The target was a response regulator from Lactobacillaceae, possibly a single domain of it.

Target sequence: MFPIYLLEDDSKQRANFAAIIKNTIMIHDLAMGLICETDNSQTLMNFVDQTHQGLFFLDMQIGKQKDEGLSTAMKIREQIVGAQIVFITTHDELSILTLERKVSPLDYILKDKGLDNIKQNIIEDILKVNDLLKSDEYKRENMFNYHIGTQYYSIPISEIIYLSTSKLNPHRVTLITKTKRPNLSAI

Starting nanobody, numbered sequentially: QVKLEESGGGLVQAGGSLRLSCAASGRTISDLTMGWFRQTPGKERELVAAINPSGSLTHYADSVKGRFTISRDNAKSTVYLQMNSLKPEDTAVYYCAAADLSTKEFYWGPGTQVTVSS

Predicted structure:
Amino acid sequence: MFPIYLLEDDSKQRANFAAIIKNTIMIHDLAMGLICETDNSQTLMNFVDQTHQGLFFLDMQIGKQKDEGLSTAMKIREQIVGAQIVFITTHDELSILTLERKVSPLDYILKDKGLDNIKQNIIEDILKVNDLLKSDEYKRENMFNYHIGTQYYSIPISEIIYLSTSKLNPHRVTLITKTKRPNLSAI
Amino acid sequence: QVKLEESGGGLVQAGGSLRLSCAASGRTISDLTMGWFRQTPGKERELVAAINPSGSLTHYADSVKGRFTISRDNAKSTVYLQMNSLKPEDTAVYYCAAADLSTKEFYWGPGTQVTVSS
Repeated sequence: MFPIYLLEDDSKQRANFAAIIKNTIMIHDLAMGLICETDNSQTLMNFVDQTHQGLFFLDMQIGKQKDEGLSTAMKIREQIVGAQIVFITTHDELSILTLERKVSPLDYILKDKGLDNIKQNIIEDILKVNDLLKSDEYKRENMFNYHIGTQYYSIPISEIIYLSTSKLNPHRVTLITKTKRPNLSAI
Repeated sequence: QVKLEESGGGLVQAGGSLRLSCAASGRTISDLTMGWFRQTPGKERELVAAINPSGSLTHYADSVKGRFTISRDNAKSTVYLQMNSLKPEDTAVYYCAAADLSTKEFYWGPGTQVTVSS
């Protein structure tokens, strides 16, 4: 089950966004769950210490701090490289920092465009993440894994031209691939 | 898709003022978040000020609050940075930047040198 997290300090907006997330999961029968909905960035960060994936819906401003959500997103990105981060906020002046600091958010949703717009974008972002999860599963199933000593390597099966053995050294295997000059000669 | 060009940099004595301008061409800036960054040699760029598309919301680095003012004129496709009470530590190359939230594109200007002598 893929975890979704929500950080929003307005309790009515938090309930509205949580309902949209839960309904999207149910309607589309997604293997996802809303694990955390909180008004506190530290509560959310306690989950980040214990996970390696997630979709995070963050407000930029929590309490009086206009960039608390940005700081939280940077911490998430440091700990979870593949984290999917979506901002839901009124602070479009801070968007320039998310791009400059390479937080690489999936989306930046402006609250002042109305609830219907927020709802549509939340739905689209959840479905985008679901499509990415299906793609990652497909890639893992179509990968050839090998190691040379203690070094682990993974290449797509589609990159393999052939495997061969030597009659003189039957315990040695040569891997030939289409596009890369990686260190392929040591198995 | 948007070209940014800074002007108004130069040499100024400490305590003095400069006004930087950033002219945008290729498209209007009315839907872009705009900002000013600065960089000293050997250090990473830092945000100085940012302003939302309508100009209703601004953000400043703590080091420049109360001394610098960002503004925009969407009709002229221009962004300004008024720099007052300049200090030697404000010496840097100042870059105009634009962010398009809808396309997630980010644009830099070539920068303008500001040098504050003590």

All structures here were computed, and every effect on binding was a prediction from the modelled interface, not a measurement.

The first variant put lysine in place of the binder's Leu57, in CDR2, and was predicted to be helpful. Leucine had only packed against the target's Glu93. Lysine kept that contact, hydrogen-bonded to the Thr90 backbone and formed salt bridges with Asp92 and Asp112. A long, positive side chain probably suited this acidic patch, and the variant became the parent.

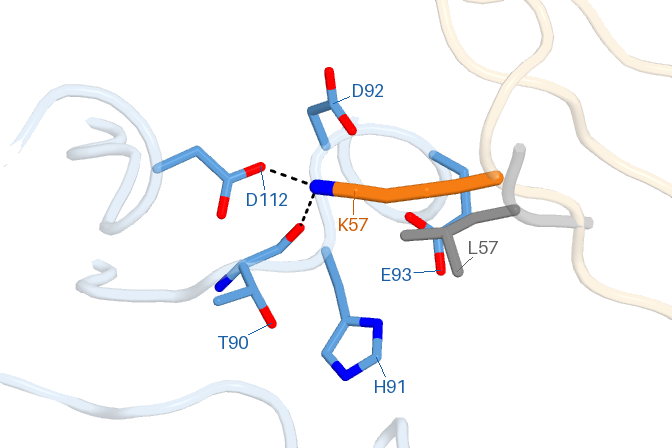
Lysine in place of Leu57 near target Thr90, Asp92, Glu93 and Asp112, with the old side chain gray, the new one orange and target residues blue. These views use one predicted model apiece and draw its polar contacts as dashes; the text goes by what most predictions agree on, which may be fewer bonds.

Glycine in place of Asn52 (CDR2), with leucine in place of Lys104 (CDR3), came out ahead in the prediction. Glycine gave up asparagine's hydrogen bond to target Asp92, and the binder's Pro53 packed there instead, while Lys57 lost its salt bridge to that aspartate. Leu104 traded hydrogen bonds to the backbone of target Pro105 and Leu106 for packing on Leu106. Neither edit could be credited alone, and both were carried forward.

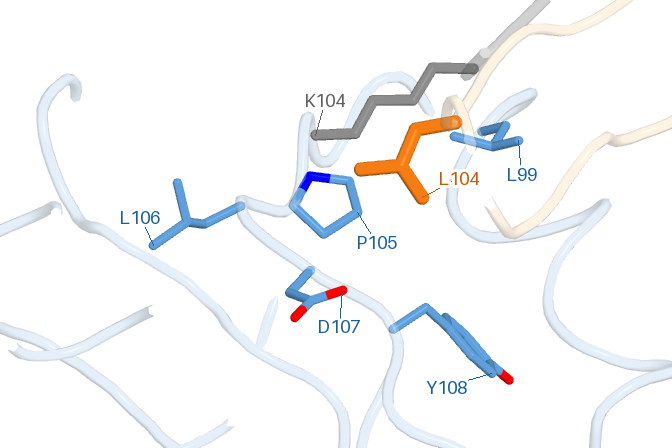
Leucine in place of Lys104, with target Pro105, Leu106 and Asp107.

Arginine in place of Ala99 and leucine in place of Phe106, both in CDR3, were predicted to be very harmful together. The binder docked differently, with arginine bonding to the target's Thr98 backbone where alanine had packed on Ile96. Phenylalanine had covered Ile96, Leu99 and Glu100 on the target's helix, but leucine only grazed Leu99, so lost packing may have contributed.

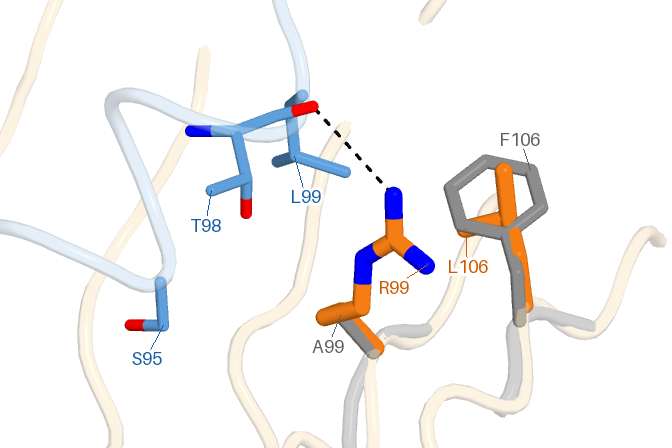
Arginine in place of Ala99 and leucine in place of Phe106 near target Ser95, Thr98 and Leu99, with the old binder overlaid on the new pose.

With glutamate in place of Ala50, in CDR2, the design fell far behind in the prediction. Alanine had hardly reached the target, whereas glutamate packed on Glu93, Leu94 and Ile96 and hydrogen-bonded to the backbone of Ser95, Ile96 and Leu97. These added contacts did not explain the loss, though burying an unpaired charge near the target's acidic loop might have.

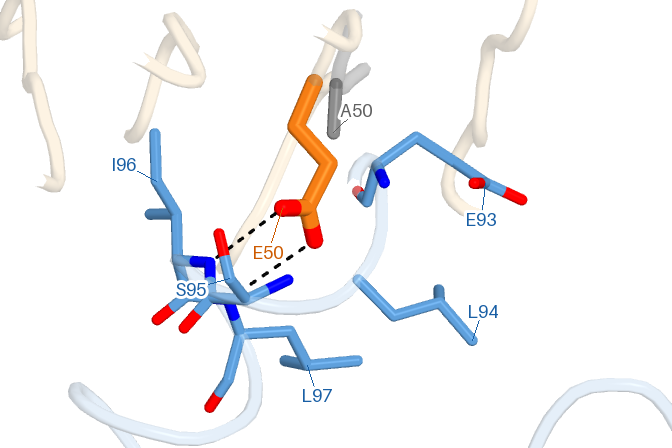
Glutamate in place of Ala50, beside target Glu93 through Leu97.

Alanine in place of Thr33, in CDR1, was predicted to be deleterious. Threonine had hydrogen-bonded to the target's Ser95 and Asp92 backbone while packing on Glu93 and Ile96. Alanine, smaller and without a hydroxyl, made only glancing contact, which likely accounted for the decline.

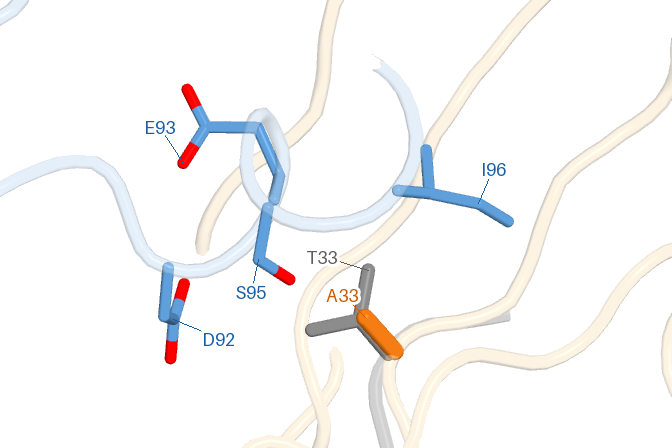
Alanine in place of Thr33, with target Asp92, Glu93, Ser95 and Ile96.

Glycine in place of Ala50, plus phenylalanine in place of Leu101 (CDR3), came out far behind in the prediction. No reliable binding arrangement emerged. Leucine had fitted against target Ser95, Tyr108 and Leu110, where a ring may have been too bulky, but glycine could also have loosened the binder.

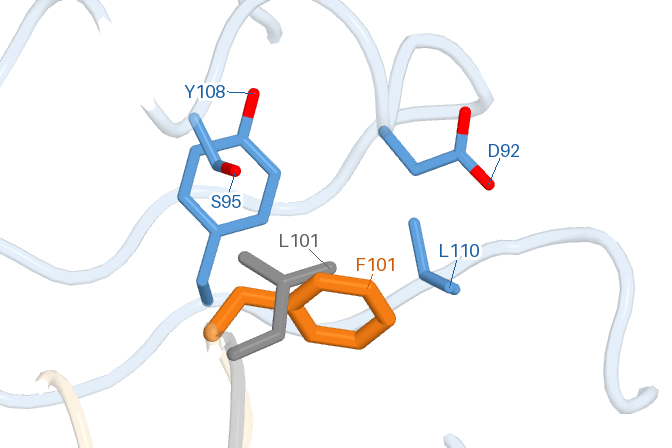
Phenylalanine in place of Leu101, with target Asp92, Ser95, Tyr108 and Leu110.

Next came glutamate in place of Ala50 together with arginine in place of Ala99, a pairing predicted to be beneficial. Glutamate again bonded to the backbone of target Ser95 through Leu97, at the start of the helix, where exposed amide groups welcome a carboxylate. Arginine packed on Ser95 and Ile96 and hydrogen-bonded to Thr98 and the Ser95 backbone. The binder's Glu44 gained a salt bridge to target Lys102, while its Thr33 lost the bond to Ser95.

Since glutamate alone had fared badly, arginine evidently changed its effect, perhaps by balancing the buried charge. This variant, which retained Phe106, became the parent.

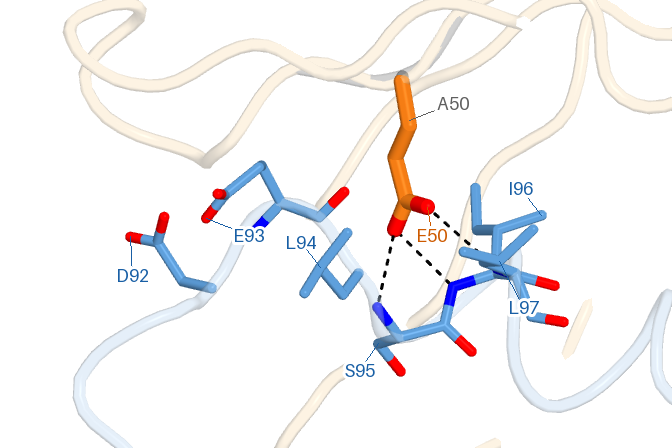
Glutamate in place of Ala50 beside target Asp92 through Leu97, with the old binder overlaid on the new pose.

Valine in place of Ala98, in CDR3, was predicted to be neutral. Both side chains merely brushed target Ile96, so the extra bulk apparently added nothing, and the parent kept alanine.

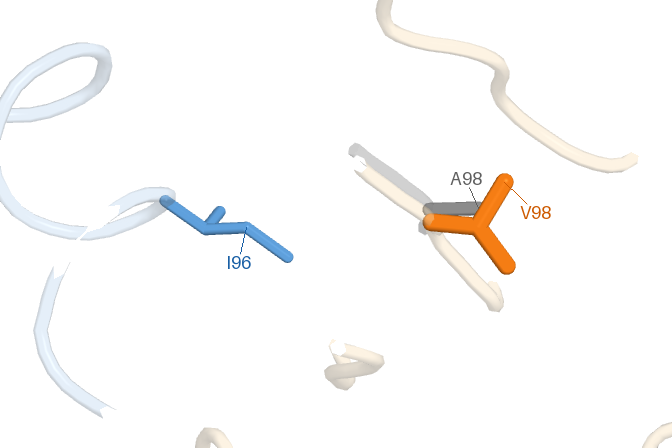
Valine in place of Ala98, near target Ile96.

Lysine in place of Ala98 was predicted to be severely harmful. The complex could no longer be modelled with confidence. A site that tolerated alanine and valine may have had no room for a long, charged side chain.

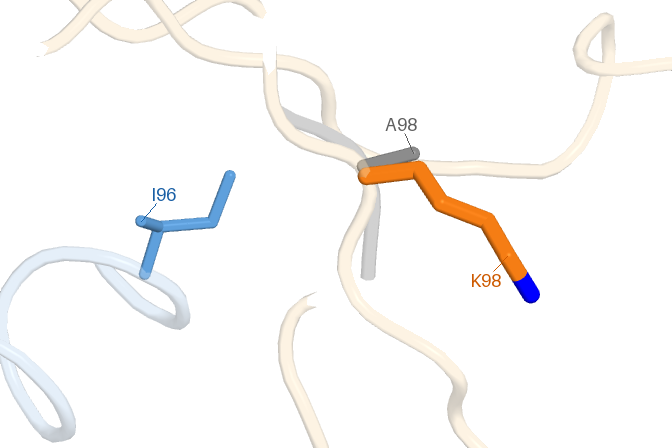
Lysine in place of Ala98 near target Ile96, with the variant overlaid on the parent's pose.

Aspartate in place of Leu104 left the design far behind in the prediction. Leucine had been packing on target Pro105 and Asp107, but aspartate held no lasting contact, possibly because Asp107 repelled it. The binder shifted, gaining hydrogen bonds from its Ser54 and Ser56 to target Asp92 but losing those contacts that linked Thr33 to Asp92, Phe37 to Glu100 and Glu44 to Lys102.

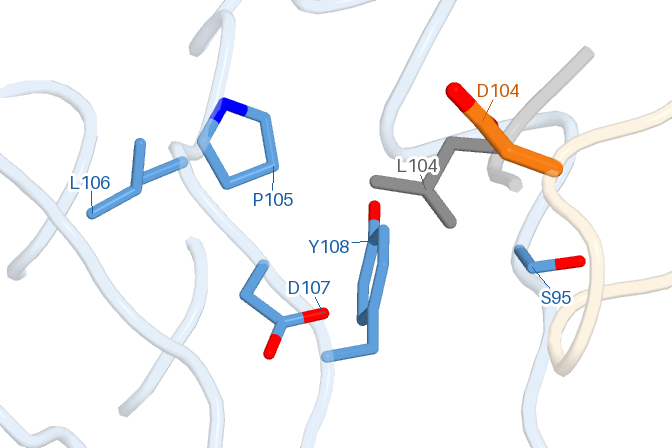
Aspartate in place of Leu104, with target Pro105 through Tyr108.

Two CDR1 edits, serine in place of Thr33 and glutamine in place of Gly35, were predicted to be strongly deleterious. The binder found no dependable placement. Serine lacked the methyl group that may have helped threonine pack on target Ile96, and glutamine may have crowded the same residue, which glycine had just skimmed.

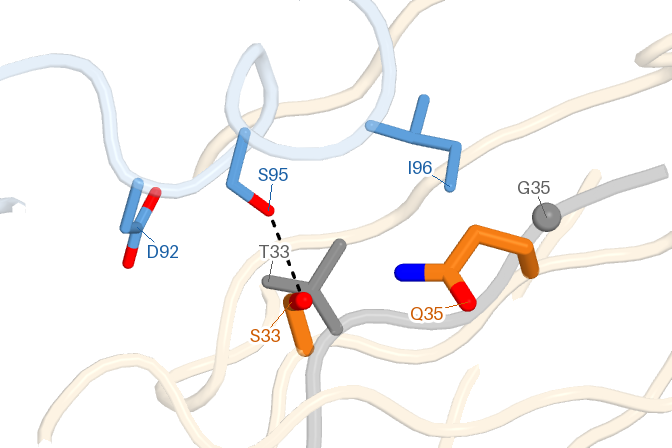
Serine in place of Thr33 and glutamine in place of Gly35, with target Asp92, Ser95 and Ile96.

Threonine in place of both Glu50 and Leu104 came out far behind in the prediction. Thr50 packed on target Ile96 and bonded to the Glu93 backbone, but lost glutamate's bonds to the start of the helix. Thr104 did not maintain leucine's packing on Pro105 and Asp107. Either loss could have been responsible.

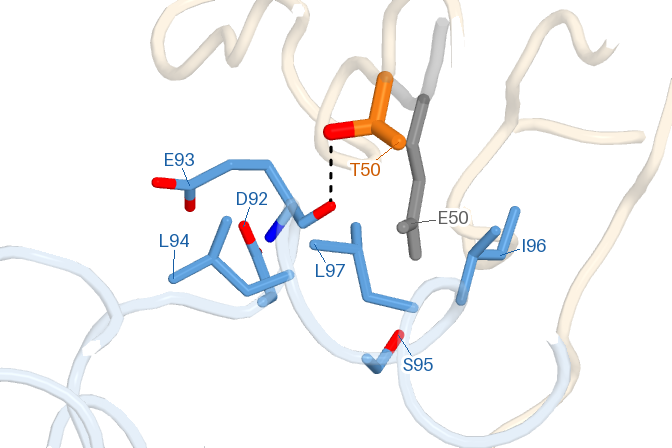
Threonine in place of Glu50, beside target Asp92 through Leu97.

Threonine in place of Ser56, tyrosine in place of His59 (both CDR2) and isoleucine in place of Leu101 were together predicted to be helpful. Position 56 had no stable target contact either way, and tyrosine lay on target Leu94 and Leu97 as histidine had. Isoleucine kept leucine's contacts with Asp92 and Leu110 and added Ser95 and Tyr108. Snugger packing was a plausible cause, though no edit was isolated. All three entered the parent.

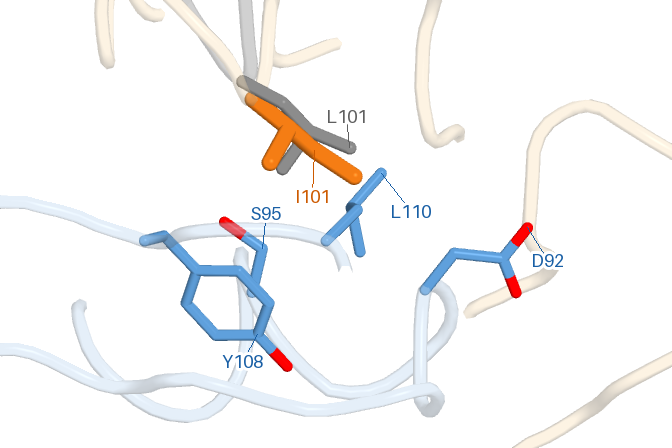
Isoleucine in place of Leu101, with target Asp92, Ser95, Tyr108 and Leu110.

In CDR3, serine in place of Ala98, lysine in place of Arg99 and isoleucine in place of Phe106 were predicted to be highly deleterious. Lysine formed a salt bridge with target Glu100 but lost arginine's hydrogen bonds to Ser95 and Thr98, suggesting that positive charge alone might not suffice. Isoleucine packed on Leu97 rather than Leu99, and serine made no persistent contact. The edits' separate effects stayed unresolved.

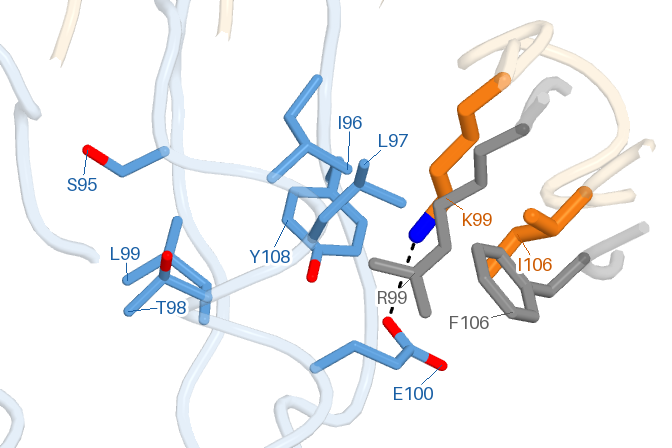
Lysine in place of Arg99 and isoleucine in place of Phe106, with target Ser95 through Glu100 and Tyr108.

Tyrosine in place of both Gly35 and Lys57, with arginine in place of Ser102 (CDR3), came out far behind in the prediction. No trustworthy complex was obtained. Lysine had bonded to the target's Thr90 backbone and packed on Glu93, while glycine and serine had only skirted Ile96 and Asp107. Crowding at position 35 was one possible cause, as with glutamine there.

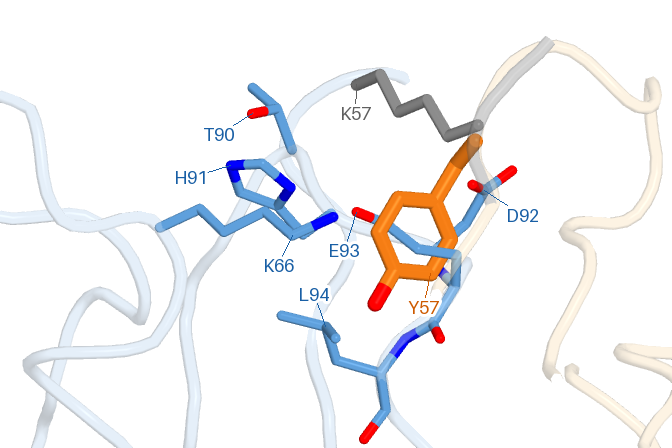
Tyrosine in place of Lys57 near target Thr90 through Leu94, with the variant overlaid on the parent's pose.

Alanine in place of Thr58 and lysine in place of Tyr59, both in CDR2, were predicted to be very harmful. The binder's position became uncertain. Thr58 had bonded to target Lys66 through its own backbone, which alanine could in principle also do. Suspicion therefore fell more on the charged lysine replacing a ring that had covered target Leu94 and Leu97.

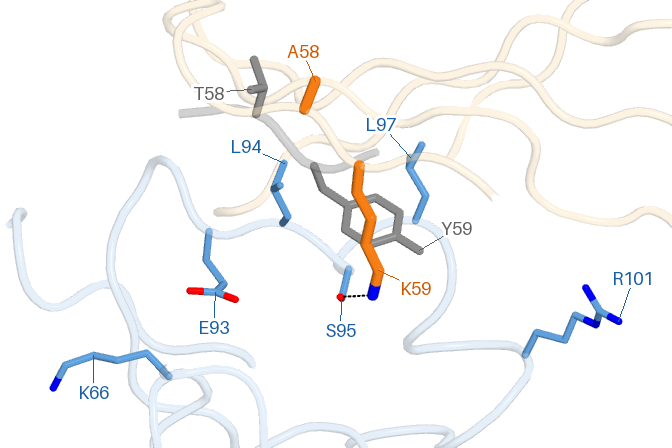
Alanine in place of Thr58 and lysine in place of Tyr59, with target Lys66, Leu94 and Leu97.

The best design carried Glu50, Gly52, Thr56, Lys57, Tyr59, Arg99, Ile101 and Leu104. It came out far ahead of the start in the prediction, with a confidently modelled interface.

Final sequence: QVKLEESGGGLVQAGGSLRLSCAASGRTISDLTMGWFRQTPGKERELVAEIGPSGTKTYYADSVKGRFTISRDNAKSTVYLQMNSLKPEDTAVYYCAARDISTLEFYWGPGTQVTVSS

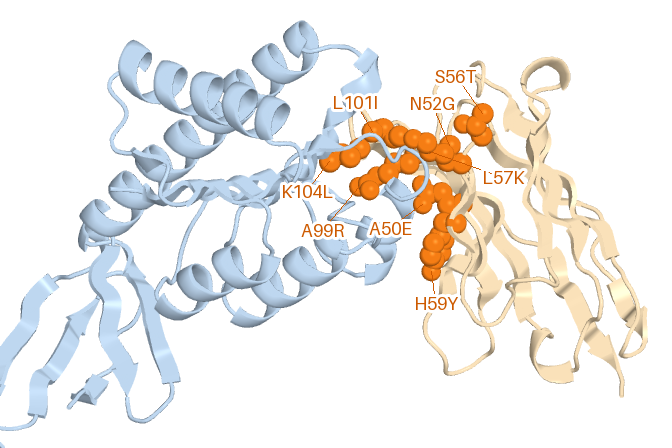
The whole final complex, with the target pale blue, the binder pale orange and side chains that differ from the start as orange spheres.

Overall, the predictions favored a binder that gripped the target's Ser95 to Arg101 helix and the acidic loop before it. Binder Glu50 bonded to the helix's first turn, but was favored only alongside Arg99. Thr33 supplied a small hydroxyl-bearing side chain near target Asp92, and Lys57 a long, positive one near Glu93. Around them, the favored designs had hydrophobic or aromatic packing: binder Phe37 and Leu47 on Ile96 and Glu100, Tyr59 on Leu94 and Leu97, Phe106 on Leu99, Ile101 on Tyr108 and Leu110, and Leu104 on Asp107.

The predictions argued against Glu50 without its partner, alanine at binder position 33, lysine at 98 and aspartate at 104. Less certainly, because those edits came in combinations, they also disfavored bulk at 35, lysine at 59 or 99, phenylalanine at 101 and losing the ring at 106.